The target is a response regulator from Bacteroidota, possibly a single domain of the full protein, and the binder is a nanobody of 120 residues. Every structure and every binding effect described here is computed; none has been measured in a laboratory.

Target sequence: MLKVLIVDDDNDLLEMVSLILQTHGMEVLSLNDHTDFFTALSNYKPDLVVLDIYLNDADGRELCRQLKKTEEFSGTPVLLYSAGHISPSSIEDCQANDFLQKPFNISVLLNRIHQQVPQPG

Starting nanobody sequence: QVQLVESGGGLVQAGGSLRLSCAASGSDFSSYIIGWYRQAPGKQREVVATSSRRGYTMYADSVKGRFTISRDNDKNTVDLQMNNLKPEDTADYYCRADLFRNFRYVDDYWGQGTQVTVSS

In silico complex, binder last:
């Protein structure tokens, strides 16, 4: 079972995305802010991270950069997402594995996750 | 405990439209993520459309642009407007309500379903 960590300060969207992933056979840990992000990485050990760029007092691109520079976590795929216009160079610069523009439909979300991690059997 | 009742199903020709309605009793819809699911004969039940508590919507790719979910928390209803229907849309359609707290699943409730048949 794939383990996904989702970080988004929009509680409504966070709950909906969590439900969709769980109904498609994934285990999900959800955070509504960045405070426990690295603690969650250590304890939950997700197979993939879905991370909003604009998080109250934090930027998901900087969190991604820090994740990728940390040897323990650098192999974990990171899918950034945002409603705002984000330059492709800023996505590449933080070493994110993919970027998803809000709004998105269910199949786009699932396909992008599966592009980063193969489905079991 | 919420009780969900679907209505609006029936037989329709391809290219036609139907409007399904899901009504809740016993509890307030505003506390739940509400979605429409369908199950065609011999297939697994699949999500068609979901509405968050505040009205954010997501759709299955197969219905995007043809189906519209709409939520009315004052009436405790969630409707699915289905346009340009295709034979592939033939299925039992179910309403589901999901309750999360602290981003964890707490409870879910299903309606009994309403049958949609789209003739070619």
């Amino acid at each position: 079972m794939l383990k996904v960590l989702i970080v988004d300060d929009d509680n409504d969207l966070l709950e909906m995305v969590s439900l969709i992933l769980q109904t498609h056979g994934m285990e999900v840990l959800s955070l509504n802010d960045h405070t426990d992000f690295f603690t969650a990485l250590s304890n939950y050990k997700p197979d993939l991270v879905v991370l909003d760029i604009y998080l109250n007092d934090a930027d998901g691109r900087e969190l991604c950069r820090q994740l990728k520079k940390t040897e323990e976590f650098s192999g974990t795929p990171v899918l950034l997402y945002s409603a705002g216009h984000i330059s492709p160079s800023s996505i590449e610069d933080c070493q994110a594995n993919d970027f998803l523009q809000k709004p998105f439909n269910i199949s786009v979300l699932l396909n992008r996750i599966h592009q980063q991690v193969p489905q079991p059997g | 405990q919420v009780q969900l009742v679907e209505s609006g199903g029936g037989l329709v020709q391809a290219g036609g439209s139907l409007r399904l309605s899901c009504a809740a009793s016993g509890s307030d819809f505003s506390s739940y993520i509400i979605g429409w699911y369908r199950q065609a004969p011999g297939k697994q039940r699949e999500v068609v459309a979901t509405s968050s508590r505040r009205g954010y919507t997501m759709y299955a790719d197969s219905v995007k642009g043809r189906f519209t979910i709409s939520r009315d928390n004052d009436k405790n209803t969630v409707d699915l407007q289905m346009n340009n229907l295709k034979p592939e849309d033939t299925a039992d359609y179910y309403c589901r309500a999901d309750l999360f707290r602290n981003f964890r699943y707490v409870d879910d409730y299903w309606g009994q379903g309403t049958q949609v048949t789209v003739s070619s």

Residues are numbered sequentially along each chain, not by an antibody scheme. In the modelled complex, the starting nanobody sits on a target helix running from about Asn11 to His24, with further contacts on the strand residues Ser30 and Leu31 and on the stretch from Phe104 to Ser107.

The binder's CDR2 supplies much of the contact. The side chain of Ser52 hydrogen-bonds to target Asp12, the backbones of Arg53 and Arg54 do the same, and Arg53 also forms a salt bridge with target Glu15. Tyr56 and Met58 pack against the helix around target Met16, and the backbone of Tyr59 pairs with that of target Ile106. From CDR3, Phe100 rests on target Glu15 and Leu19, while Phe103 reaches target Asn11, Leu14, Glu15 and Asn32. Ile33 of CDR1 adds packing on target Glu15 and Leu19.

Each mutant below is built on the best design so far, called the template.

**Mutant 1: lysine in place of Arg54**

The binder with lysine in place of Arg54 is predicted to be a stronger hit than the template. Position 54 lies in CDR2, directly over target Asp12. Arginine packs on this aspartate and hydrogen-bonds to it through its backbone, and lysine does both as well. The swap keeps a positive charge beside an acidic residue, which probably explains why the site accepts it, though the unchanged contacts do not show where the gain comes from. Lys54 is carried forward into the template.

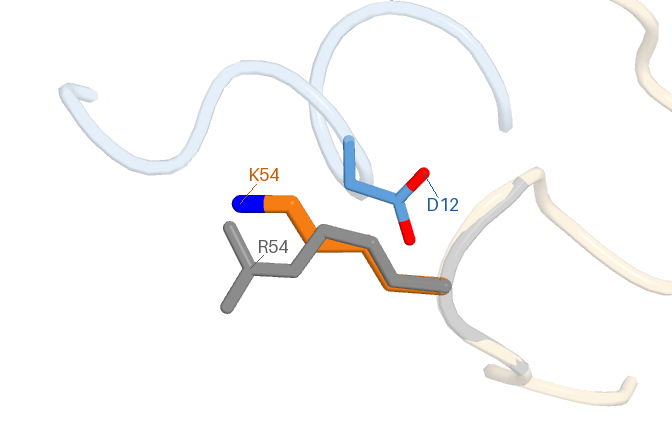
Lysine (orange) in place of Arg54 (gray) on the binder, near target Asp12 (blue). In every panel, a dashed line is a polar contact in that particular model; the discussion ignores those that don't recur across predictions.

**Mutant 2: alanine in place of Lys54, aspartate in place of Phe100**

The predicted effect on binding of alanine in place of Lys54 together with aspartate in place of Phe100 is strongly unfavorable. In the template, Lys54 lies against target Asp12, and Phe100 of CDR3 packs on target Glu15, Ser18 and Leu19. The mutant has no reliable modelled placement, so its own contacts cannot be read. One likely problem is charge: aspartate puts a negative group where an aromatic ring had been resting beside target Glu15. The two swaps came together, so the loss cannot be divided between them. The template is unchanged.

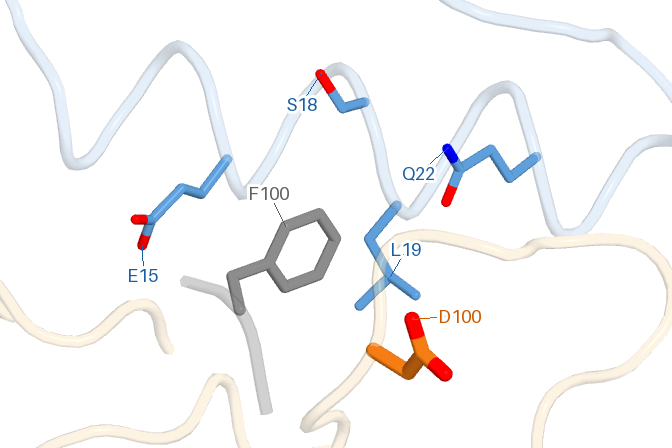
Aspartate in place of Phe100, laid onto the earlier design's pose, with target Glu15, Ser18, Leu19 and Gln22.

**Mutant 3: serine in place of Lys54**

With the template as reference, the binder's affinity for the target following serine in place of Lys54 is predicted to decrease sharply. This swap stands alone, so the loss belongs to position 54. The lysine had packed on target Asp12 and hydrogen-bonded to it through its backbone; with serine, the model no longer settles on a dependable pose. Serine is short and uncharged, and the missing positive charge opposite Asp12 is the probable cause. Lys54 stays in the template.

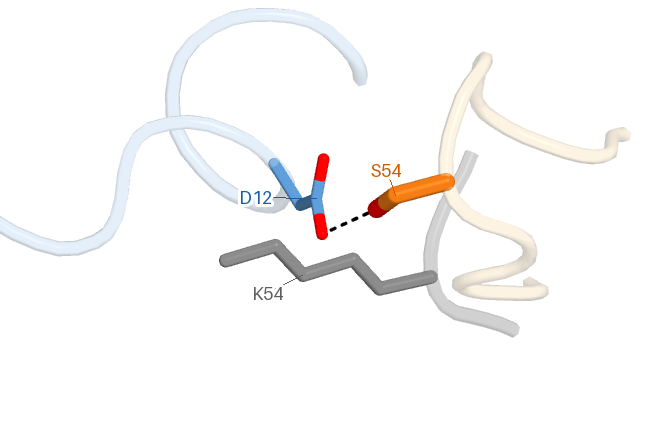
Serine in place of Lys54, near target Asp12.

**Mutant 4: asparagine in place of Tyr56, threonine in place of Phe103**

Seemingly, the affinity of the variant with asparagine in place of Tyr56 and threonine in place of Phe103 is about the same as the template's, as far as the prediction can tell. Tyr56, in CDR2, had touched target Asp10, Asp12, Leu13 and Met16; asparagine keeps only a hydrogen bond to Asp12. In CDR3, Thr103 still packs on target Asn11 and Leu14, loses Asn32, and gains a backbone hydrogen bond to Glu15. Perhaps the new polar contacts make up for the lost packing, but the pair cannot show whether each swap is harmless by itself. Neither is carried forward.

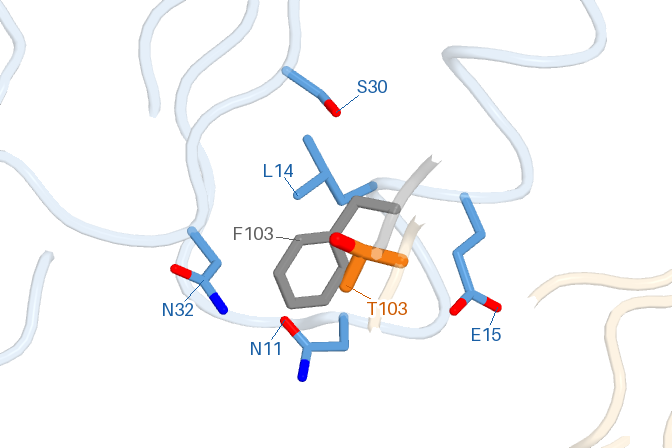
Threonine in place of Phe103, with target Asn11, Leu14, Glu15, Ser30 and Asn32.

**Mutant 5: arginine in place of Tyr56, isoleucine in place of Tyr59**

Arginine in place of Tyr56 combined with isoleucine in place of Tyr59 is predicted to be roughly neutral for binding. Arg56 forms salt bridges with target Asp10 and Asp12 and still packs on Leu13 and Met16, a sensible match of positive charge to an acidic patch. Position 59 has only slight contact with target Asn105 and Ile106 before and after the swap. Meanwhile, the backbone hydrogen bonds from Arg53 and Lys54 to Asp12 disappear, which may offset the new salt bridges. The template keeps both tyrosines.

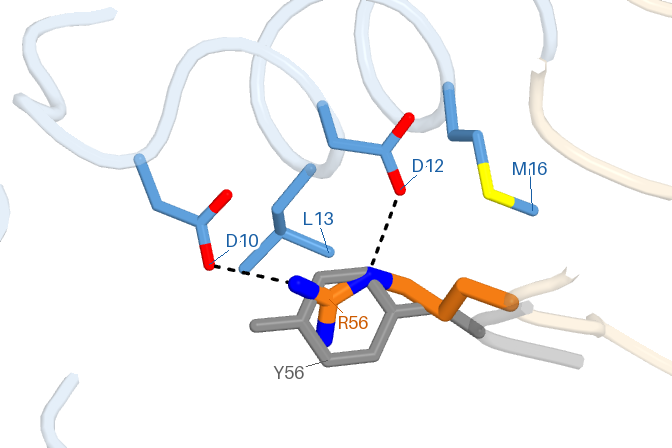
Arginine in place of Tyr56, with target Asp10, Asp12, Leu13 and Met16.

**Mutant 6: valine in place of Tyr59, valine in place of Phe100**

Relative to the template, the mutant with valine in place of both Tyr59 and Phe100 probably binds worse, according to the prediction. Val59 gains a backbone-to-backbone hydrogen bond with target Ile106, so the contacts show no loss there. At position 100, the phenylalanine had covered target Glu15, Ser18 and Leu19, whereas valine reaches only Glu15. The smaller side chain at 100 is the more likely weak point, although the pairing leaves this unproven. Both swaps are dropped.

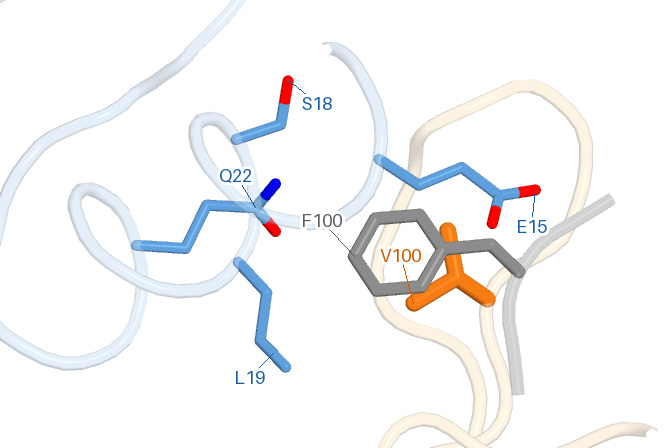
Valine in place of Phe100, with target Glu15, Ser18, Leu19 and Gln22.

**Mutant 7: lysine in place of Phe103**

The binder with lysine in place of Phe103 is predicted to be a much weaker hit than the template. Phe103 sits in CDR3 against target Asn11, Leu14 and Asn32. With lysine there, no trustworthy pose emerges, so the replacement contacts are unknown. The likely reason is that a charged side chain is a poor partner for the nonpolar Leu14. Phe103 remains in the template.

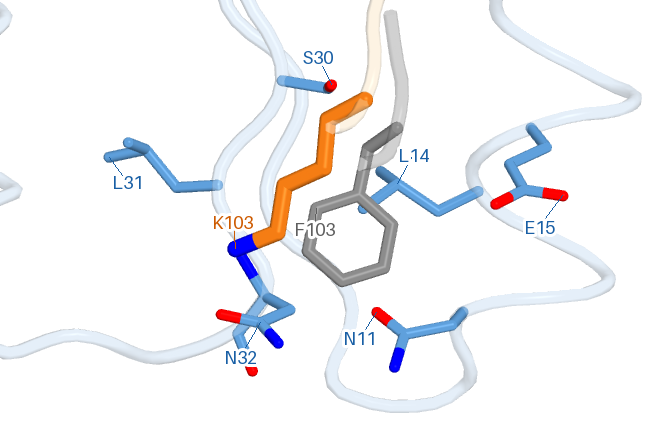
Lysine in place of Phe103, with target Asn11, Leu14, Glu15, Ser30, Leu31 and Asn32.

**Mutant 8: serine in place of Arg53, tyrosine in place of Phe100**

The predicted effect on binding of serine in place of Arg53 together with tyrosine in place of Phe100 is strongly unfavorable. Arg53, in CDR2, had made a salt bridge with target Glu15 and a backbone hydrogen bond to Asp12; Phe100 had packed on Glu15, Ser18 and Leu19. The mutant's placement is too uncertain to interpret. Serine cannot form the salt bridge, which plausibly contributes, but the added hydroxyl at position 100 could matter too. The template keeps Arg53 and Phe100.

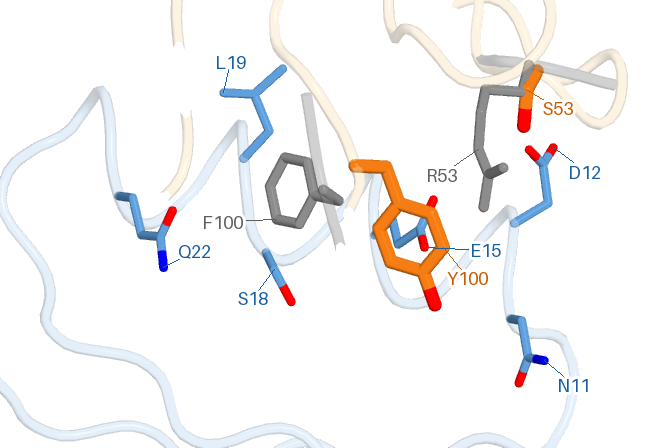
Serine in place of Arg53 and tyrosine in place of Phe100, laid onto the earlier design's pose, with target Asn11, Asp12, Glu15, Ser18, Leu19 and Gln22.

**Mutant 9: asparagine in place of Arg96, alanine in place of Phe103**

With the template as reference, affinity following asparagine in place of Arg96 and alanine in place of Phe103 is predicted to be more or less maintained. Arg96, in CDR3, had only a glancing contact with target Thr23, and asparagine has no lasting one. Ala103 keeps its packing on target Leu14, gives up Asn11 and Asn32, and gains a backbone hydrogen bond to Glu15. A small nonpolar residue is apparently compatible with Leu14, though a compensating effect from position 96 cannot be excluded. The template does not change.

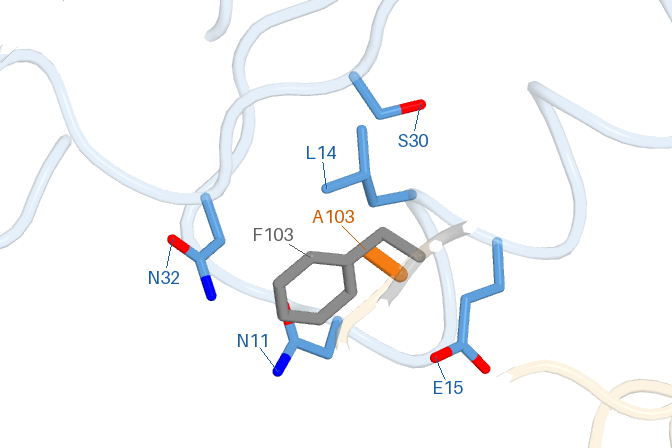
Alanine in place of Phe103, with target Asn11, Leu14, Glu15, Ser30 and Asn32.

**Mutant 10: asparagine in place of Ser52**

Seemingly, the predicted affinity of the variant with asparagine in place of Ser52 is lower than the template's. Ser52, in CDR2, hydrogen-bonds to target Asp12 and packs on Met16. Asparagine keeps the hydrogen bond but loses Met16. Around it, Lys54 gains a salt bridge with Asp12, while the backbone hydrogen bonds of Arg53 and Lys54 to that same residue vanish. The larger side chain probably disturbs this closely fitted part of the loop. Ser52 stays.

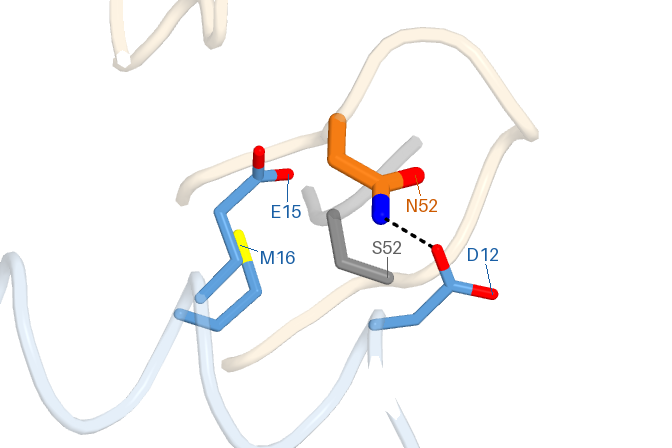
Asparagine in place of Ser52, with target Asp12, Glu15 and Met16.

**Mutant 11: glutamate in place of Asp98, leucine in place of Phe103**

Glutamate in place of Asp98 combined with leucine in place of Phe103 is predicted to be unfavorable for binding. Both positions are in CDR3. Glu98 packs on target Leu19 just as Asp98 did, and Leu103 touches more of the target than Phe103, adding Glu15, Ser30 and Leu31. Arg53 even gains a salt bridge with Asp12. These contacts do not explain the decline, and the pair does not reveal which swap is responsible. Neither enters the template.

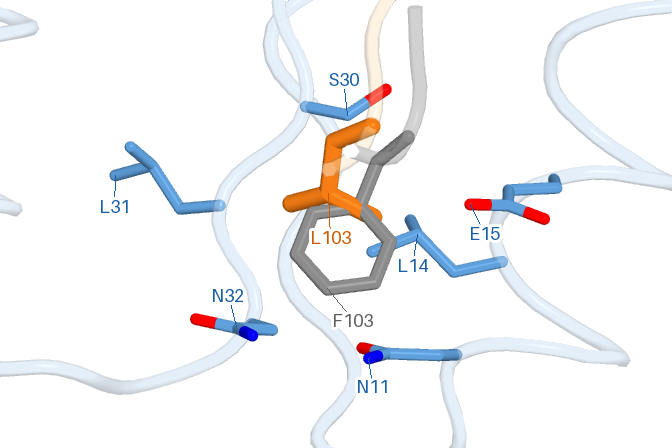
Leucine in place of Phe103, with target Asn11, Leu14, Glu15, Ser30, Leu31 and Asn32.

**Mutant 12: leucine in place of Phe103, alanine in place of Asp107**

Relative to the template, the mutant with leucine in place of Phe103 and alanine in place of Asp107 probably binds better, by prediction. Leu103 keeps target Asn11, Leu14 and Asn32 and adds Ser30, a reasonable fit for a nonpolar side chain beside Leu14. Position 107, late in CDR3, has no steady target contact with either residue. Nearby, Tyr105 begins to pack on target Leu19. The credit cannot be assigned to one swap, but the result hints that glutamate at 98 was the burden in the previous mutant. Leu103 and Ala107 both join the template.

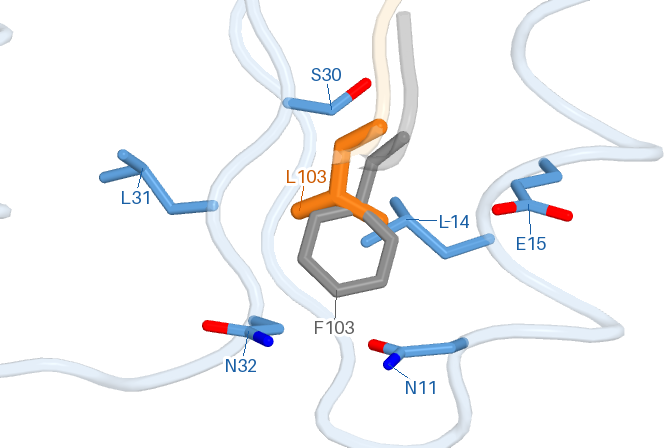
Leucine in place of Phe103, this time alongside the Asp107 swap, with target Asn11, Leu14, Glu15, Ser30, Leu31 and Asn32.

**Mutant 13: isoleucine in place of Phe100**

The binder with isoleucine in place of Phe100 is predicted to be a much weaker hit than the template. Phe100 spans target Glu15, Ser18 and Leu19; isoleucine holds only Glu15, and Leu103 loses its contact with Asn11. Isoleucine is nonpolar but smaller and not aromatic, so the site seems to need the breadth of the ring. This swap was made alone, which ties the loss to position 100. Phe100 is retained.

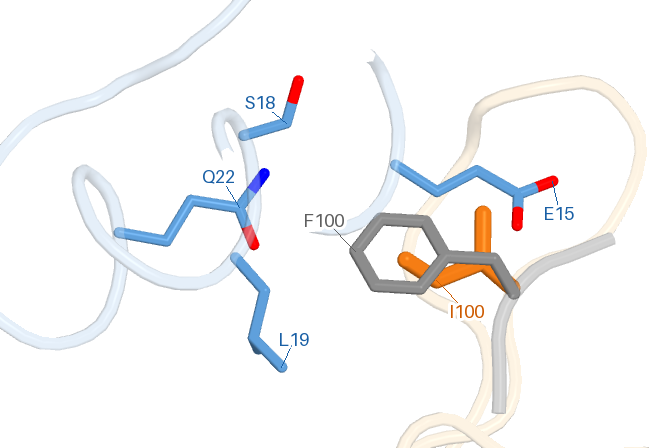
Isoleucine in place of Phe100, with target Glu15, Ser18, Leu19 and Gln22.

**Mutant 14: serine in place of Lys54, glycine in place of Leu103**

The predicted effect on binding of serine in place of Lys54 together with glycine in place of Leu103 is strongly unfavorable. Ser54 hydrogen-bonds to target Asp12 through its side chain, but the positive charge is gone. Gly103 has no side chain to pack on Leu14 and is left with a backbone-to-backbone hydrogen bond to Ser30. The whole pose shifts: Arg104 finds target Glu27 and Leu29, while Ile33 loses Leu19 and Val47 loses Ile106. Losing both charge and nonpolar bulk probably hurts, in unknown proportions. The template stands.

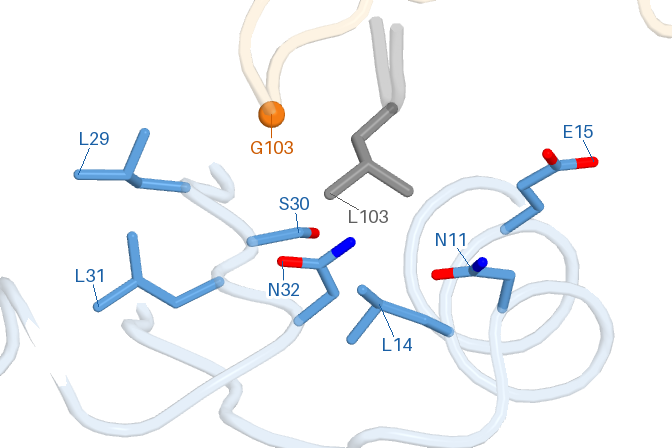
Glycine in place of Leu103, with target Asn11, Leu14, Glu15, Leu29, Ser30, Leu31 and Asn32.

**Mutant 15: asparagine in place of Ser52**

With the template as reference, affinity following asparagine in place of Ser52 is predicted to decrease sharply. This is the swap of mutant 10, now tested beside Leu103 and Ala107. Asparagine again keeps the hydrogen bond to target Asp12 and loses Met16. Thr50 also loses Met16, the backbone of Arg53 loses Asp12, and Val47 moves from Ile106 to Ile20. The extra size at 52 again appears to be poorly accommodated. Ser52 remains.

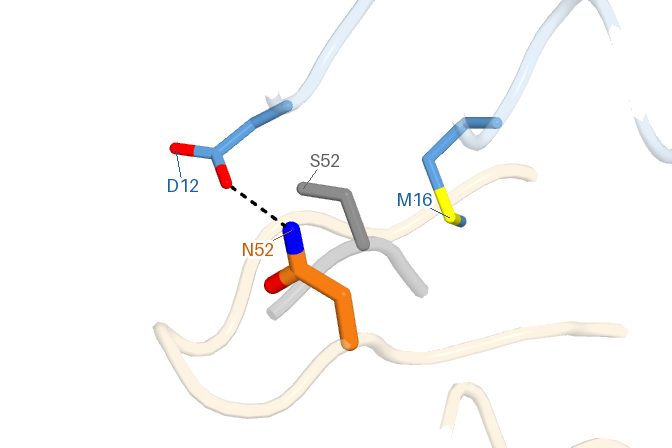
Asparagine in place of Ser52 in the updated template, with target Asp12 and Met16.

**Mutant 16: phenylalanine in place of Tyr59**

Seemingly, the predicted affinity of the variant with phenylalanine in place of Tyr59 is about the same as the template's. Position 59, at the end of CDR2, hydrogen-bonds backbone to backbone with target Ile106, and phenylalanine preserves that bond. The swap removes only a hydroxyl, which therefore seems dispensable. Tyr59 is kept.

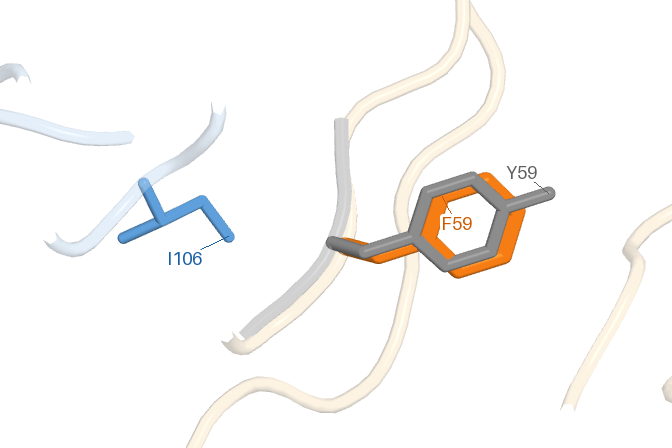
Phenylalanine in place of Tyr59, near target Ile106.

**Mutant 17: lysine in place of Arg53, leucine in place of Tyr105**

Lysine in place of Arg53 combined with leucine in place of Tyr105 is predicted to be favorable for binding. Lys53 reproduces both contacts of the arginine: the backbone hydrogen bond to target Asp12 and the salt bridge with Glu15. Leu105, in CDR3, touches Leu19 and Gln22 only lightly, where tyrosine had packed on Leu19. Retaining the positive charge at 53 suits the acidic surface, but the contacts do not account for the improvement or show which swap supplies it. Both are carried forward.

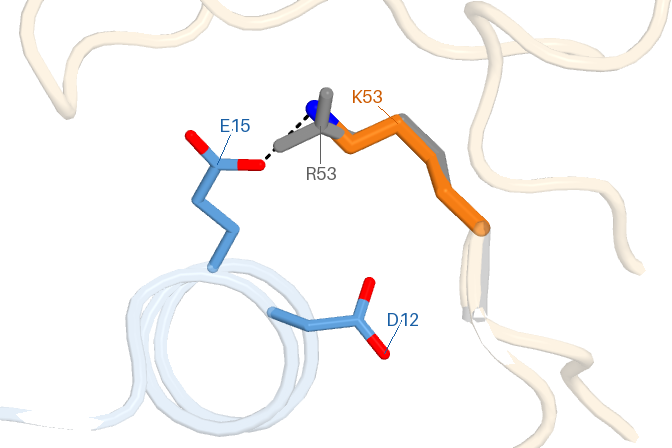
Lysine in place of Arg53, with target Asp12 and Glu15.

**The final design**

The last template is the best design overall, and it is predicted to bind far better than the starting nanobody. It differs from it by Lys53, Lys54, Leu103, Leu105 and Ala107.

Final nanobody sequence: QVQLVESGGGLVQAGGSLRLSCAASGSDFSSYIIGWYRQAPGKQREVVATSSKKGYTMYADSVKGRFTISRDNDKNTVDLQMNNLKPEDTADYYCRADLFRNLRLVADYWGQGTQVTVSS

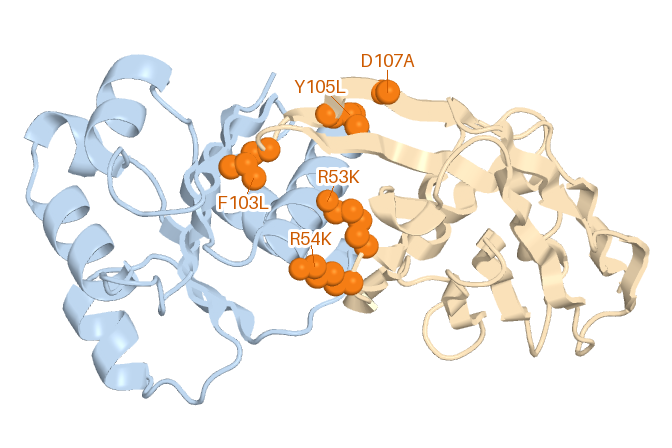
The whole final complex, with the target in pale blue, the binder in pale orange, and the side chains that differ from the start as orange spheres.

**What this target wants from a binder**

The predictions favor positive charge in CDR2, facing target Asp12 and Glu15. At position 54, lysine is preferred to arginine, and serine alone is costly. At 53, lysine keeps the arginine's contacts; serine appeared only in a failing pair, so its own cost is uncertain. Position 52 should stay a small serine, since asparagine lowers predicted binding in both templates despite keeping its hydrogen bond to Asp12.

Position 100 calls for phenylalanine over target Glu15, Ser18 and Leu19. Isoleucine alone is strongly disfavored, and the pairs containing valine, aspartate or tyrosine also fall. Position 103, beside target Leu14, is more forgiving: leucine belongs to an improving pair, and threonine and alanine to neutral ones. Lysine there should be avoided, and glycine looks risky.

Position 59 can lose its hydroxyl without predicted harm, and position 56 may tolerate asparagine or arginine, though both were tested only in pairs. Keeping aspartate at 98 is a cautious choice, as glutamate was tried only once, alongside another swap. The benefits of leucine at 105 and alanine at 107 remain tentative for the same reason.